# Designing a minibinder against a bacterial DUF433 protein

The site on this bacterial DUF433 domain-containing protein mixes acidic and basic side chains with exposed aromatic and aliphatic ones. A binder has to cover nonpolar surface while compensating nearby charged groups for the water it displaces.

Target sequence: MQLEDYFDFLAPDDIRLKGTRVGIETILYDFIHRCRTPEAIAQSYPSLSLEQVYATILYYLHNQEAVSAYLADWMEWSHQRREEQRQNPPPQVLKLRQLKAEKAASQ

Starting minibinder, 68 residues: GRELDKYEKLLLYYPVKFVFKMFQERGEEADPEAIFQDVKENYPDFKDVDEEILKNSVKKILKELLNQ

A model of the two together, with the target as the first chain:
Amino acid sequence: MQLEDYFDFLAPDDIRLKGTRVGIETILYDFIHRCRTPEAIAQSYPSLSLEQVYATILYYLHNQEAVSAYLADWMEWSHQRREEQRQNPPPQVLKLRQLKAEKAASQ
Amino acid sequence: GRELDKYEKLLLYYPVKFVFKMFQERGEEADPEAIFQDVKENYPDFKDVDEEILKNSVKKILKELLNQ
Repeated sequence: MQLEDYFDFLAPDDIRLKGTRVGIETILYDFIHRCRTPEAIAQSYPSLSLEQVYATILYYLHNQEAVSAYLADWMEWSHQRREEQRQNPPPQVLKLRQLKAEKAASQ
Repeated sequence: GRELDKYEKLLLYYPVKFVFKMFQERGEEADPEAIFQDVKENYPDFKDVDEEILKNSVKKILKELLNQ
């Protein structure tokens, strides 16, 4: 069994755990940037086994330059999506924020 | 940790829906834990809410979104 057999390489920017719809970025962000243990990650995501989490981490360690670039691209995409949403909030959000502020001022 | 007030319960829907849509855009599973972690990290208004209360509220909203 090869390490790559744990994954579906759908595109250069889309690598998923085989048999799931979970991208390796979900696991790796938790491990690298949230500093969560492999055990905690596996326990938190019911669709994942501990073996799949360790396989993803091992794949990262064997391919650090490429996987770090993959993760960085995903993080930049995520940042751009959040900035777009922050600049154009739904009108109901603006209304709810206004109502909350009015209630706080009246107390 | 603190509880969610009346307006925060209504407001929480919008971050949860946004993160859910980000997963959908990639064709990925919208795992409740992943959404909870994202909301806690990226929405400061909810940072000091009790984690179990926030997580349960996120799960409830996600269940509603999946049933639409």

Every structure and outcome here is a computational prediction, unconfirmed by experiment. Mutations are always in the binder. Each mutant is made from and compared with the baseline, the best design so far, and only a predicted gain is carried forward.

## The binder's first helix and connecting loop

What happens on changing aspartate 5 to glutamate, glutamate 28 to aspartate and aspartate 31 to glutamate?

Result: A large predicted loss. Position 5 gives up its salt bridge to target Lys100, and position 28 its backbone hydrogen bond to target Arg21, although Glu31 adds a hydrogen bond to target Ser47. Every charge is preserved, so side-chain length seems to matter, but no single mutation can be blamed.

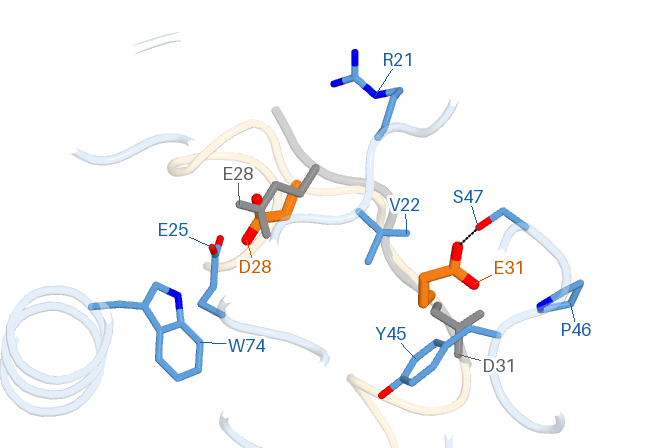
Glutamate 28 to aspartate and aspartate 31 to glutamate near target Arg21, Glu25, Tyr45 and Ser47, with old side chains gray, new ones orange and target residues blue. The close-ups each come from a single predicted structure, whose polar contacts are dashed; only those that persist from model to model count as bonds in the text.

How does glutamate 25 to aspartate fare?

Result: The predicted loss is large. Binder Glu25 forms a salt bridge with target Arg81, whereas the mutant cannot be placed reliably. The shorter acid may fall short of that arginine.

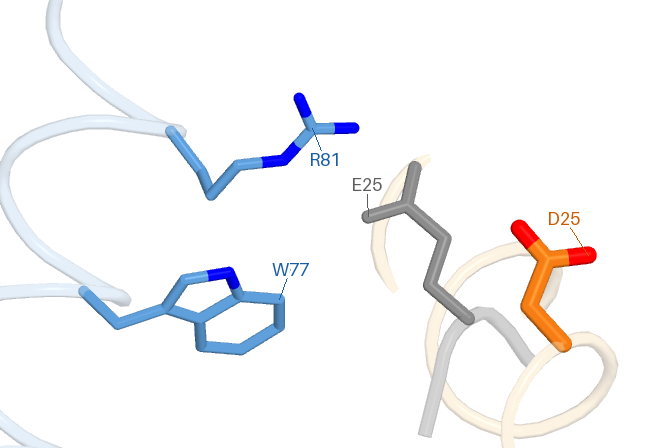
Glutamate 25 to aspartate, overlaid on the baseline pose beside target Trp77 and Arg81.

What follows from tyrosine 14 to valine?

Result: It brings a large predicted loss. The tyrosine lies against target Pro90, Gln92 and Val93, and with valine no dependable binding arrangement emerges. A small, branched side chain probably cannot cover this patch.

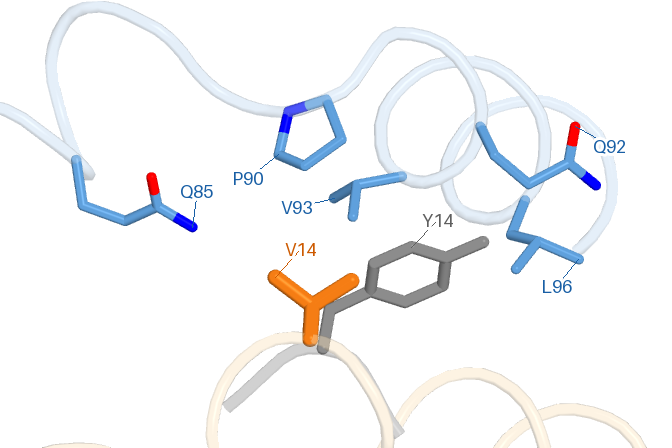
Tyrosine 14 to valine, overlaid on the baseline pose near target Pro90, Gln92 and Val93.

What does tyrosine 7 to glutamate do?

Result: This mutant shows a large predicted loss. The ring rests on target Leu99, Lys100 and Lys103. Although an acid might be expected to suit those lysines, the mutant's placement is uncertain, leaving no contacts to explain the result.

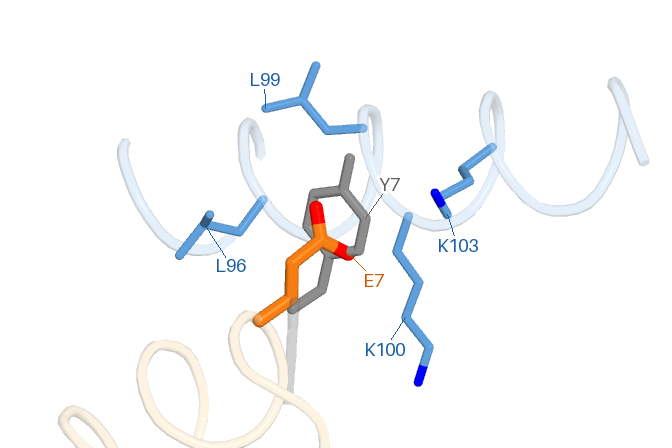
Tyrosine 7 to glutamate, overlaid on the baseline pose near target Leu99, Lys100 and Lys103.

What is the effect of glycine 27 to isoleucine?

Result: A predicted loss. The backbone of this loop glycine hydrogen-bonds to target Arg16 and Arg21. Isoleucine makes no lasting contact, and binder Arg26 also loses its backbone bond to target Arg16. A bulky, branched residue may distort the turn.

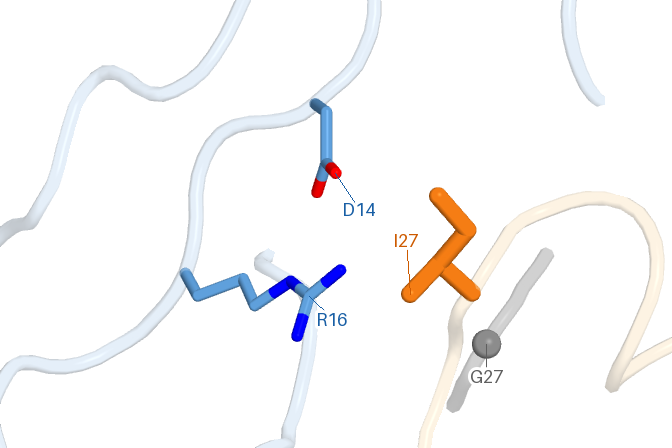
Glycine 27 to isoleucine beside target Asp14 and Arg16.

## Around target Asp14 and Glu25

How do arginine 26 to lysine and glutamate 28 to arginine fare together?

Result: They give a predicted gain and enter the baseline. Binder Glu28 sits near the like charges of target Asp14 and Glu25. Arg28 forms salt bridges with both and a hydrogen bond to target Tyr70, despite lying near target Arg16. Binder Lys26 still touches target Trp77 but drops the old arginine's polar contacts. Turning repulsion into attraction is a plausible explanation, though neither mutation is tested alone.

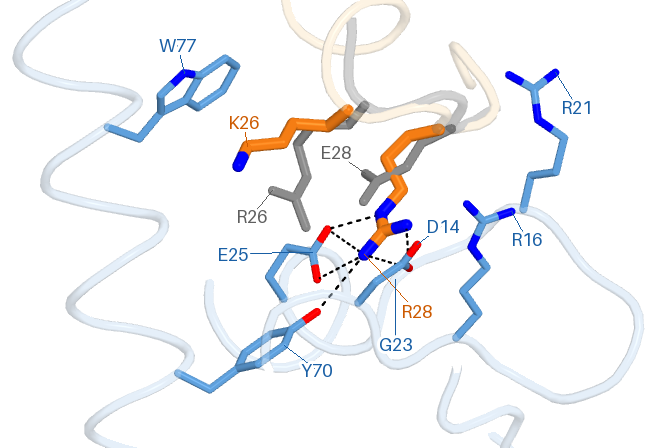
Glutamate 28 to arginine and arginine 26 to lysine near target Asp14, Glu25, Tyr70 and Trp77.

What comes of glycine 27 to glutamine with arginine 28 to glutamine?

Result: A loss is predicted. Gln28 offers target Glu25 only a hydrogen bond, and the backbone bond at position 27 moves from target Arg21 to Arg16. The vanished salt bridges may be responsible, but so may the replacement of glycine.

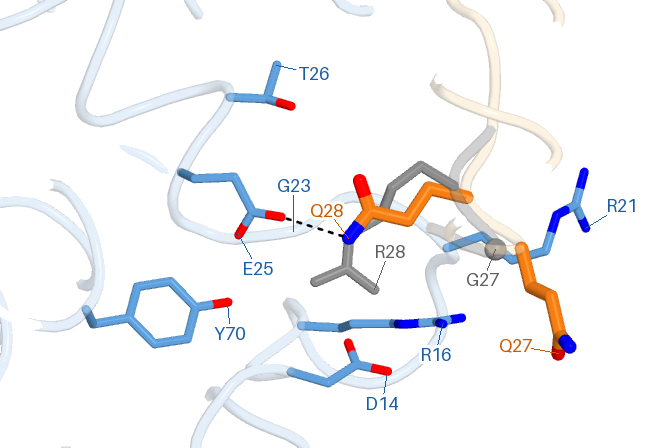
Arginine 28 to glutamine and glycine 27 to glutamine near target Asp14, Arg16 and Glu25.

## Aromatic residues of the first helix

What happens with tyrosine 7 to phenylalanine and phenylalanine 23 to tyrosine?

Result: The pair produces a predicted loss. Phe7 keeps the tyrosine's packing partners, while position 23 loses its glancing contact with target Thr26. Farther away, binder Glu33 parts from target Arg36 and binder Glu41 from target Tyr29, suggesting a shift in the second helix.

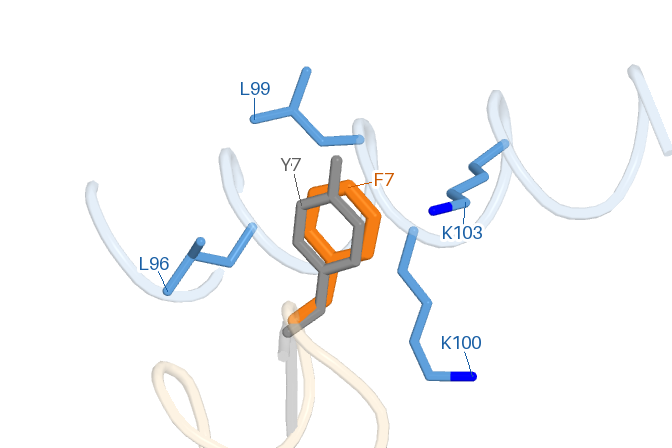
Tyrosine 7 to phenylalanine beside target Leu99, Lys100 and Lys103.

How does the design respond to tyrosine 14 to phenylalanine and aspartate 38 to glutamate?

Result: With a predicted loss. Phe14 covers the same patch as tyrosine, and Glu38 pairs with target Arg34 as well as Arg82. Binder Ala34 loses its packing against target Tyr45, but the contacts offer no clear explanation.

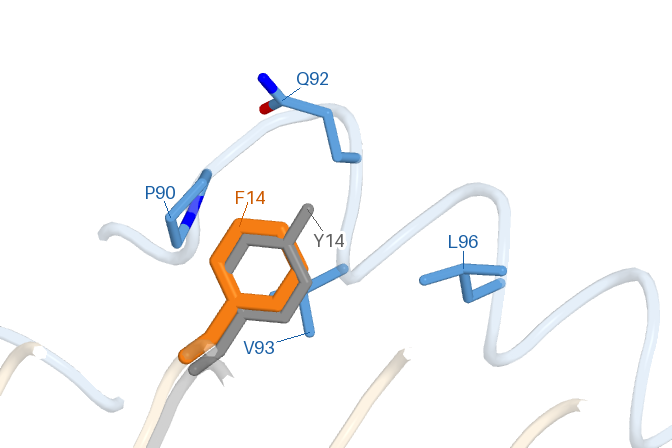
Tyrosine 14 to phenylalanine beside target Pro90, Gln92 and Val93.

## Around target Tyr45 and Trp77

What does aspartate 31 to leucine do?

Result: A gain is predicted, and Leu31 joins the baseline. In the loop, the aspartate lies against target Tyr45; leucine keeps that contact and also reaches target Val22. A nonpolar side chain probably suits this surface because burying it avoids the cost of dehydrating a charge. Binder Phe23 and Lys26 also settle against target Trp74, while some packing elsewhere is lost.

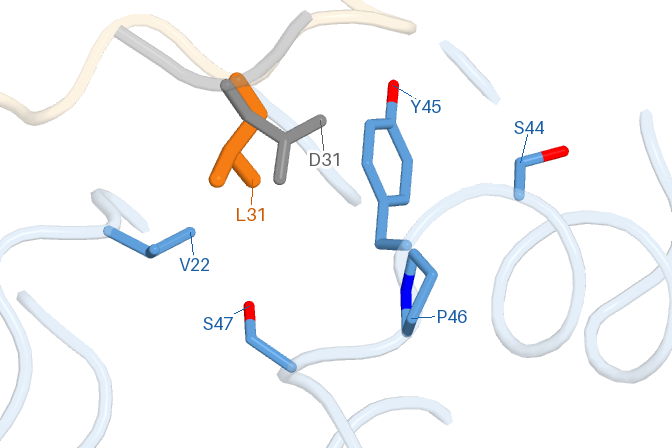
Aspartate 31 to leucine beside target Val22 and Tyr45.

What follows from lysine 26 to valine, glutamate 33 to tryptophan and glutamine 37 to proline?

Result: The combination gives a large predicted loss. Val26 no longer reaches target Trp74, and Trp33 trades a salt bridge with target Arg36 for packing and a hydrogen bond to target Ser44. Pro37 still touches target Arg34, but proline lacks a backbone amide hydrogen and may disrupt the second helix. The effects cannot be separated.

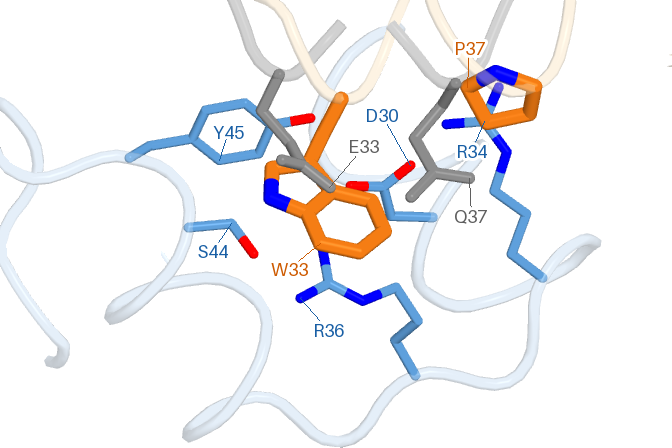
Glutamate 33 to tryptophan and glutamine 37 to proline near target Arg34, Arg36, Ser44 and Tyr45.

How do tyrosine 7 to aspartate and alanine 34 to serine fare?

Result: Essentially no change is predicted. Asp7 replaces the ring's packing with a salt bridge to target Lys103, and Ser34 hydrogen-bonds to target Tyr45. A ring at position 7 thus appears dispensable in this baseline. Why glutamate fares so differently in the starting design is unclear.

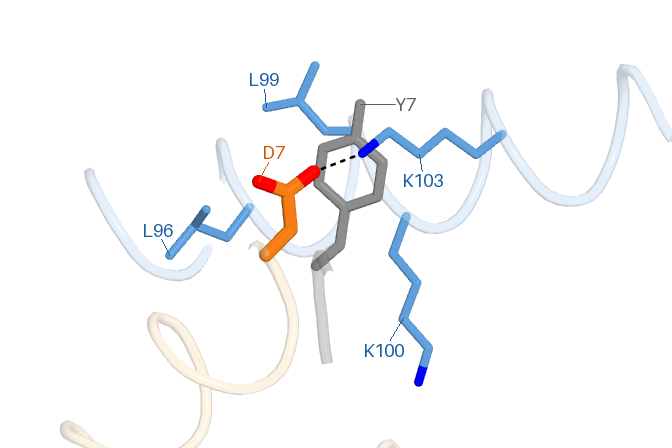
Tyrosine 7 to aspartate beside target Leu99, Lys100 and Lys103.

What is the effect of methionine 22 to glutamate, arginine 28 to isoleucine and glutamate 33 to lysine?

Result: A large loss is predicted. In the baseline, binder Met22 nestles against target Trp77, Ser78 and Arg81, binder Arg28 pairs with the target's acids, and binder Glu33 pairs with target Arg36. Each replacement could spoil its match, but the mutant has no trustworthy pose to show which does.

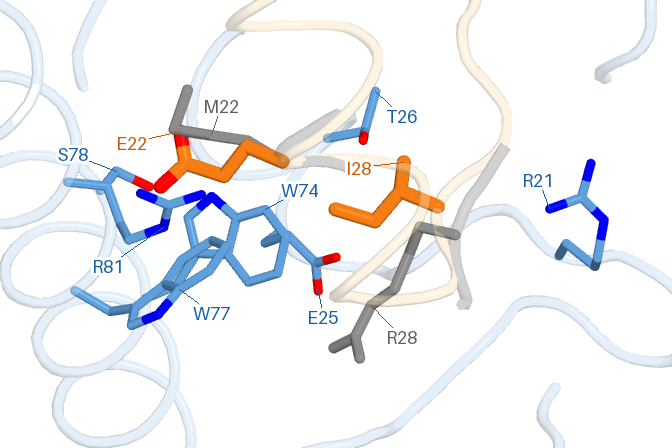
Arginine 28 to isoleucine and methionine 22 to glutamate, overlaid on the baseline pose near target Glu25, Trp77 and Arg81.

What does alanine 34 to serine do alone?

Result: The prediction stays about level. Alanine, in the second helix, only grazes target Thr26 and Tyr45, whereas serine hydrogen-bonds to that tyrosine. The new bond may merely replace one with water.

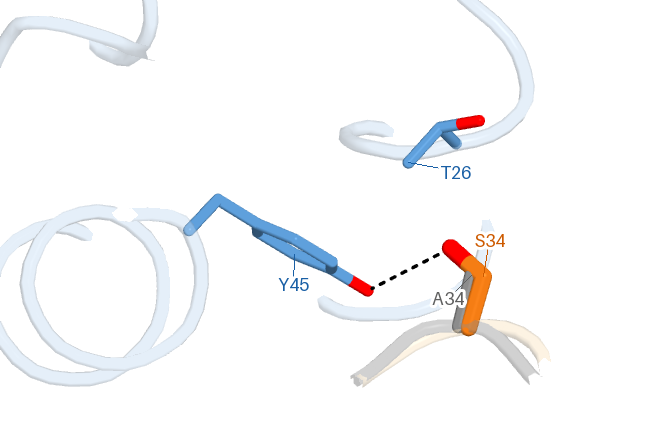
Alanine 34 to serine beside target Thr26 and Tyr45.

## Both helices and the target's basic side chains

What comes of asparagine 42 to aspartate?

Result: The predicted effect is neutral. Packing against target Arg82 becomes a salt bridge, and binder Asp38 gains one with target Arg34. The cost of dehydrating these charges may cancel their attraction.

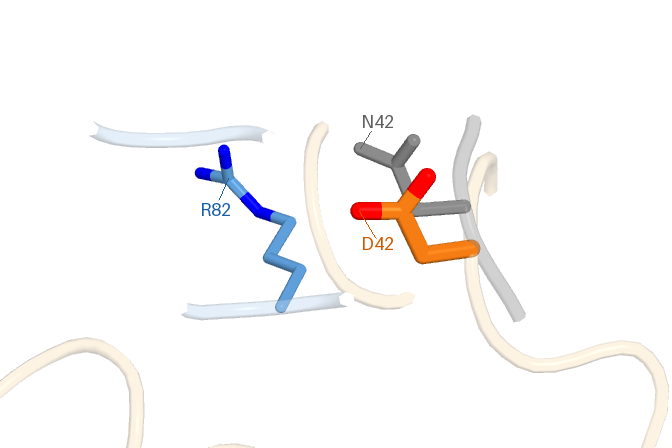
Asparagine 42 to aspartate beside target Arg82.

What happens with methionine 22 to aspartate and lysine 26 to glutamate?

Result: A large predicted loss follows. Both original side chains lean on target Trp77, and the lysine also on target Trp74. The mutant finds no convincing position on the target. Acids probably cover these rings poorly, though either mutation could be the cause.

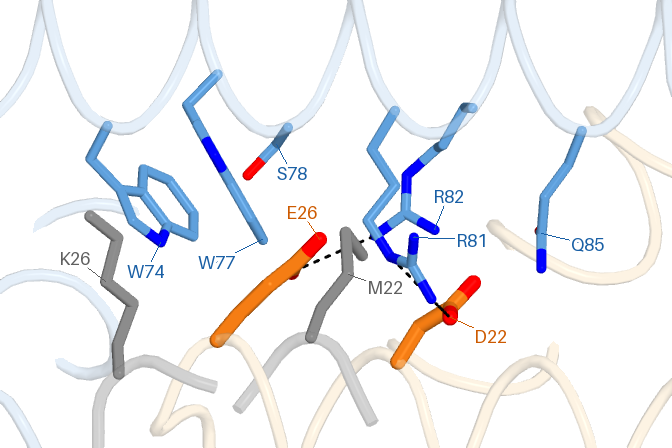
Methionine 22 to aspartate and lysine 26 to glutamate near target Trp74, Trp77 and Arg81.

How do glutamate 33 to phenylalanine, alanine 34 to serine and aspartate 38 to glutamine fare?

Result: Together they yield a predicted gain, and all enter the baseline. Phe33 gives up the salt bridge to target Arg36 but lies against target Arg36, Ser44 and Tyr45. Ser34 only brushes that tyrosine, and Gln38 meets target Arg82 with a hydrogen bond instead of a salt bridge. Binder Leu31 also reaches target Thr26, while binder Phe23 and Lys26 leave target Trp74. Serine alone is neutral, which points to the other mutations or to the combination.

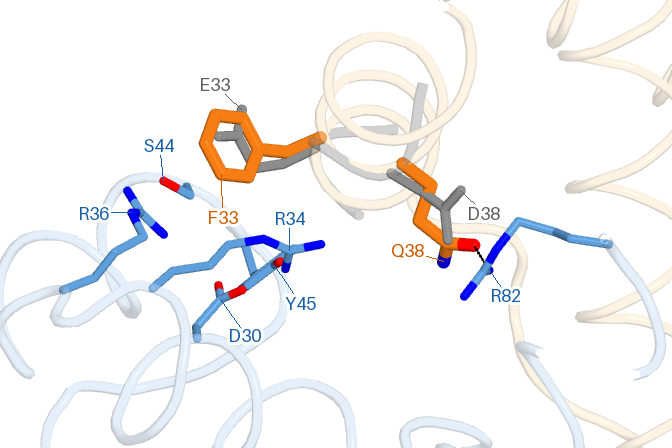
Glutamate 33 to phenylalanine and aspartate 38 to glutamine near target Arg36, Ser44, Tyr45 and Arg82.

What follows from glutamate 8 to aspartate?

Result: Little or no predicted change. The shorter acid in the first helix loses its packing against target Lys100 but keeps the salt bridge, which seems sufficient.

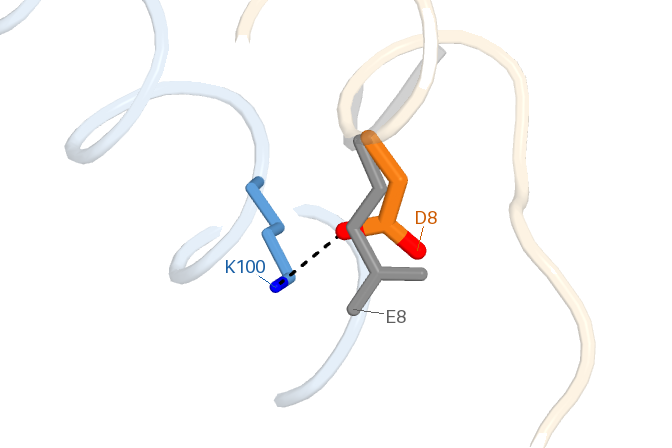
Glutamate 8 to aspartate beside target Lys100.

What is the effect of glycine 27 to glutamate, glutamine 37 to aspartate and glutamate 41 to aspartate?

Result: The mutant is predicted to roughly match the baseline. Glu27 swaps a backbone bond to target Arg16 for a salt bridge, Asp37 gains bridges to target Arg34 and Arg36, and position 41 keeps its bridge to target Arg34. However, binder Asp37 lies near target Asp30, and binder Leu31 and Phe33 lose some packing, which may offset the new pairings.

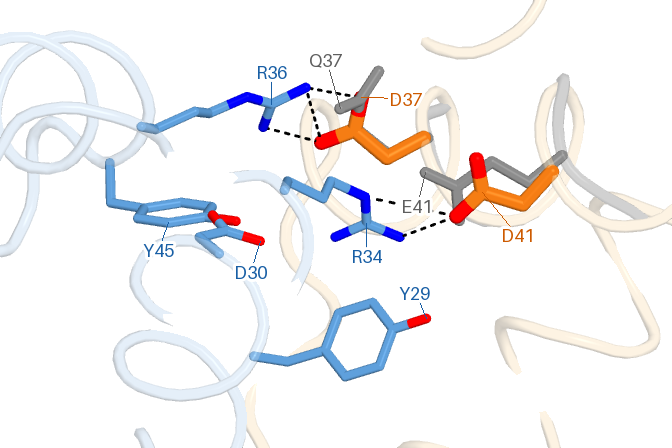
Glutamine 37 to aspartate and glutamate 41 to aspartate near target Asp30, Arg34 and Arg36.

## The whole interface

The best design carries Lys26, Arg28, Leu31, Phe33, Ser34 and Gln38, for a large predicted gain over the start.

Final sequence: GRELDKYEKLLLYYPVKFVFKMFQEKGREALPFSIFQQVKENYPDFKDVDEEILKNSVKKILKELLNQ

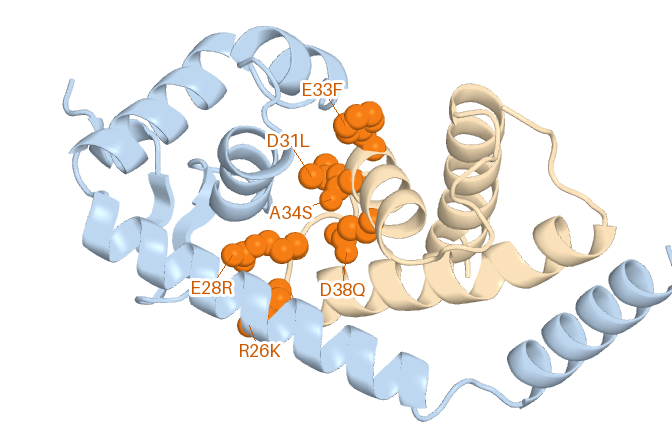
The final complex, with the target pale blue, the binder pale orange and side chains that differ from the start as orange spheres.

Along the binder's first helix, the predictions favor a broad ring at position 14, with tyrosine retained, and the full length of glutamate at 25 opposite target Arg81. They also support methionine at 22 against target Trp77. In the loop, they favor nonpolar leucine at 31 on target Val22 and Tyr45, the only gain traced to a single mutation, and positively charged arginine at 28 facing target Asp14 and Glu25, introduced with lysine at 26. In the second helix, phenylalanine at 33 and neutral, polar glutamine at 38 are favored as part of a combination.

The predictions argue against valine at 14, aspartate at 25, isoleucine at 27 and glutamate at 7. Acids at 22 and proline at 37 are also suspect, though seen only alongside other mutations. Extra salt bridges and hydrogen bonds often leave predicted binding unchanged, so each is best weighed against the packing and hydration it displaces.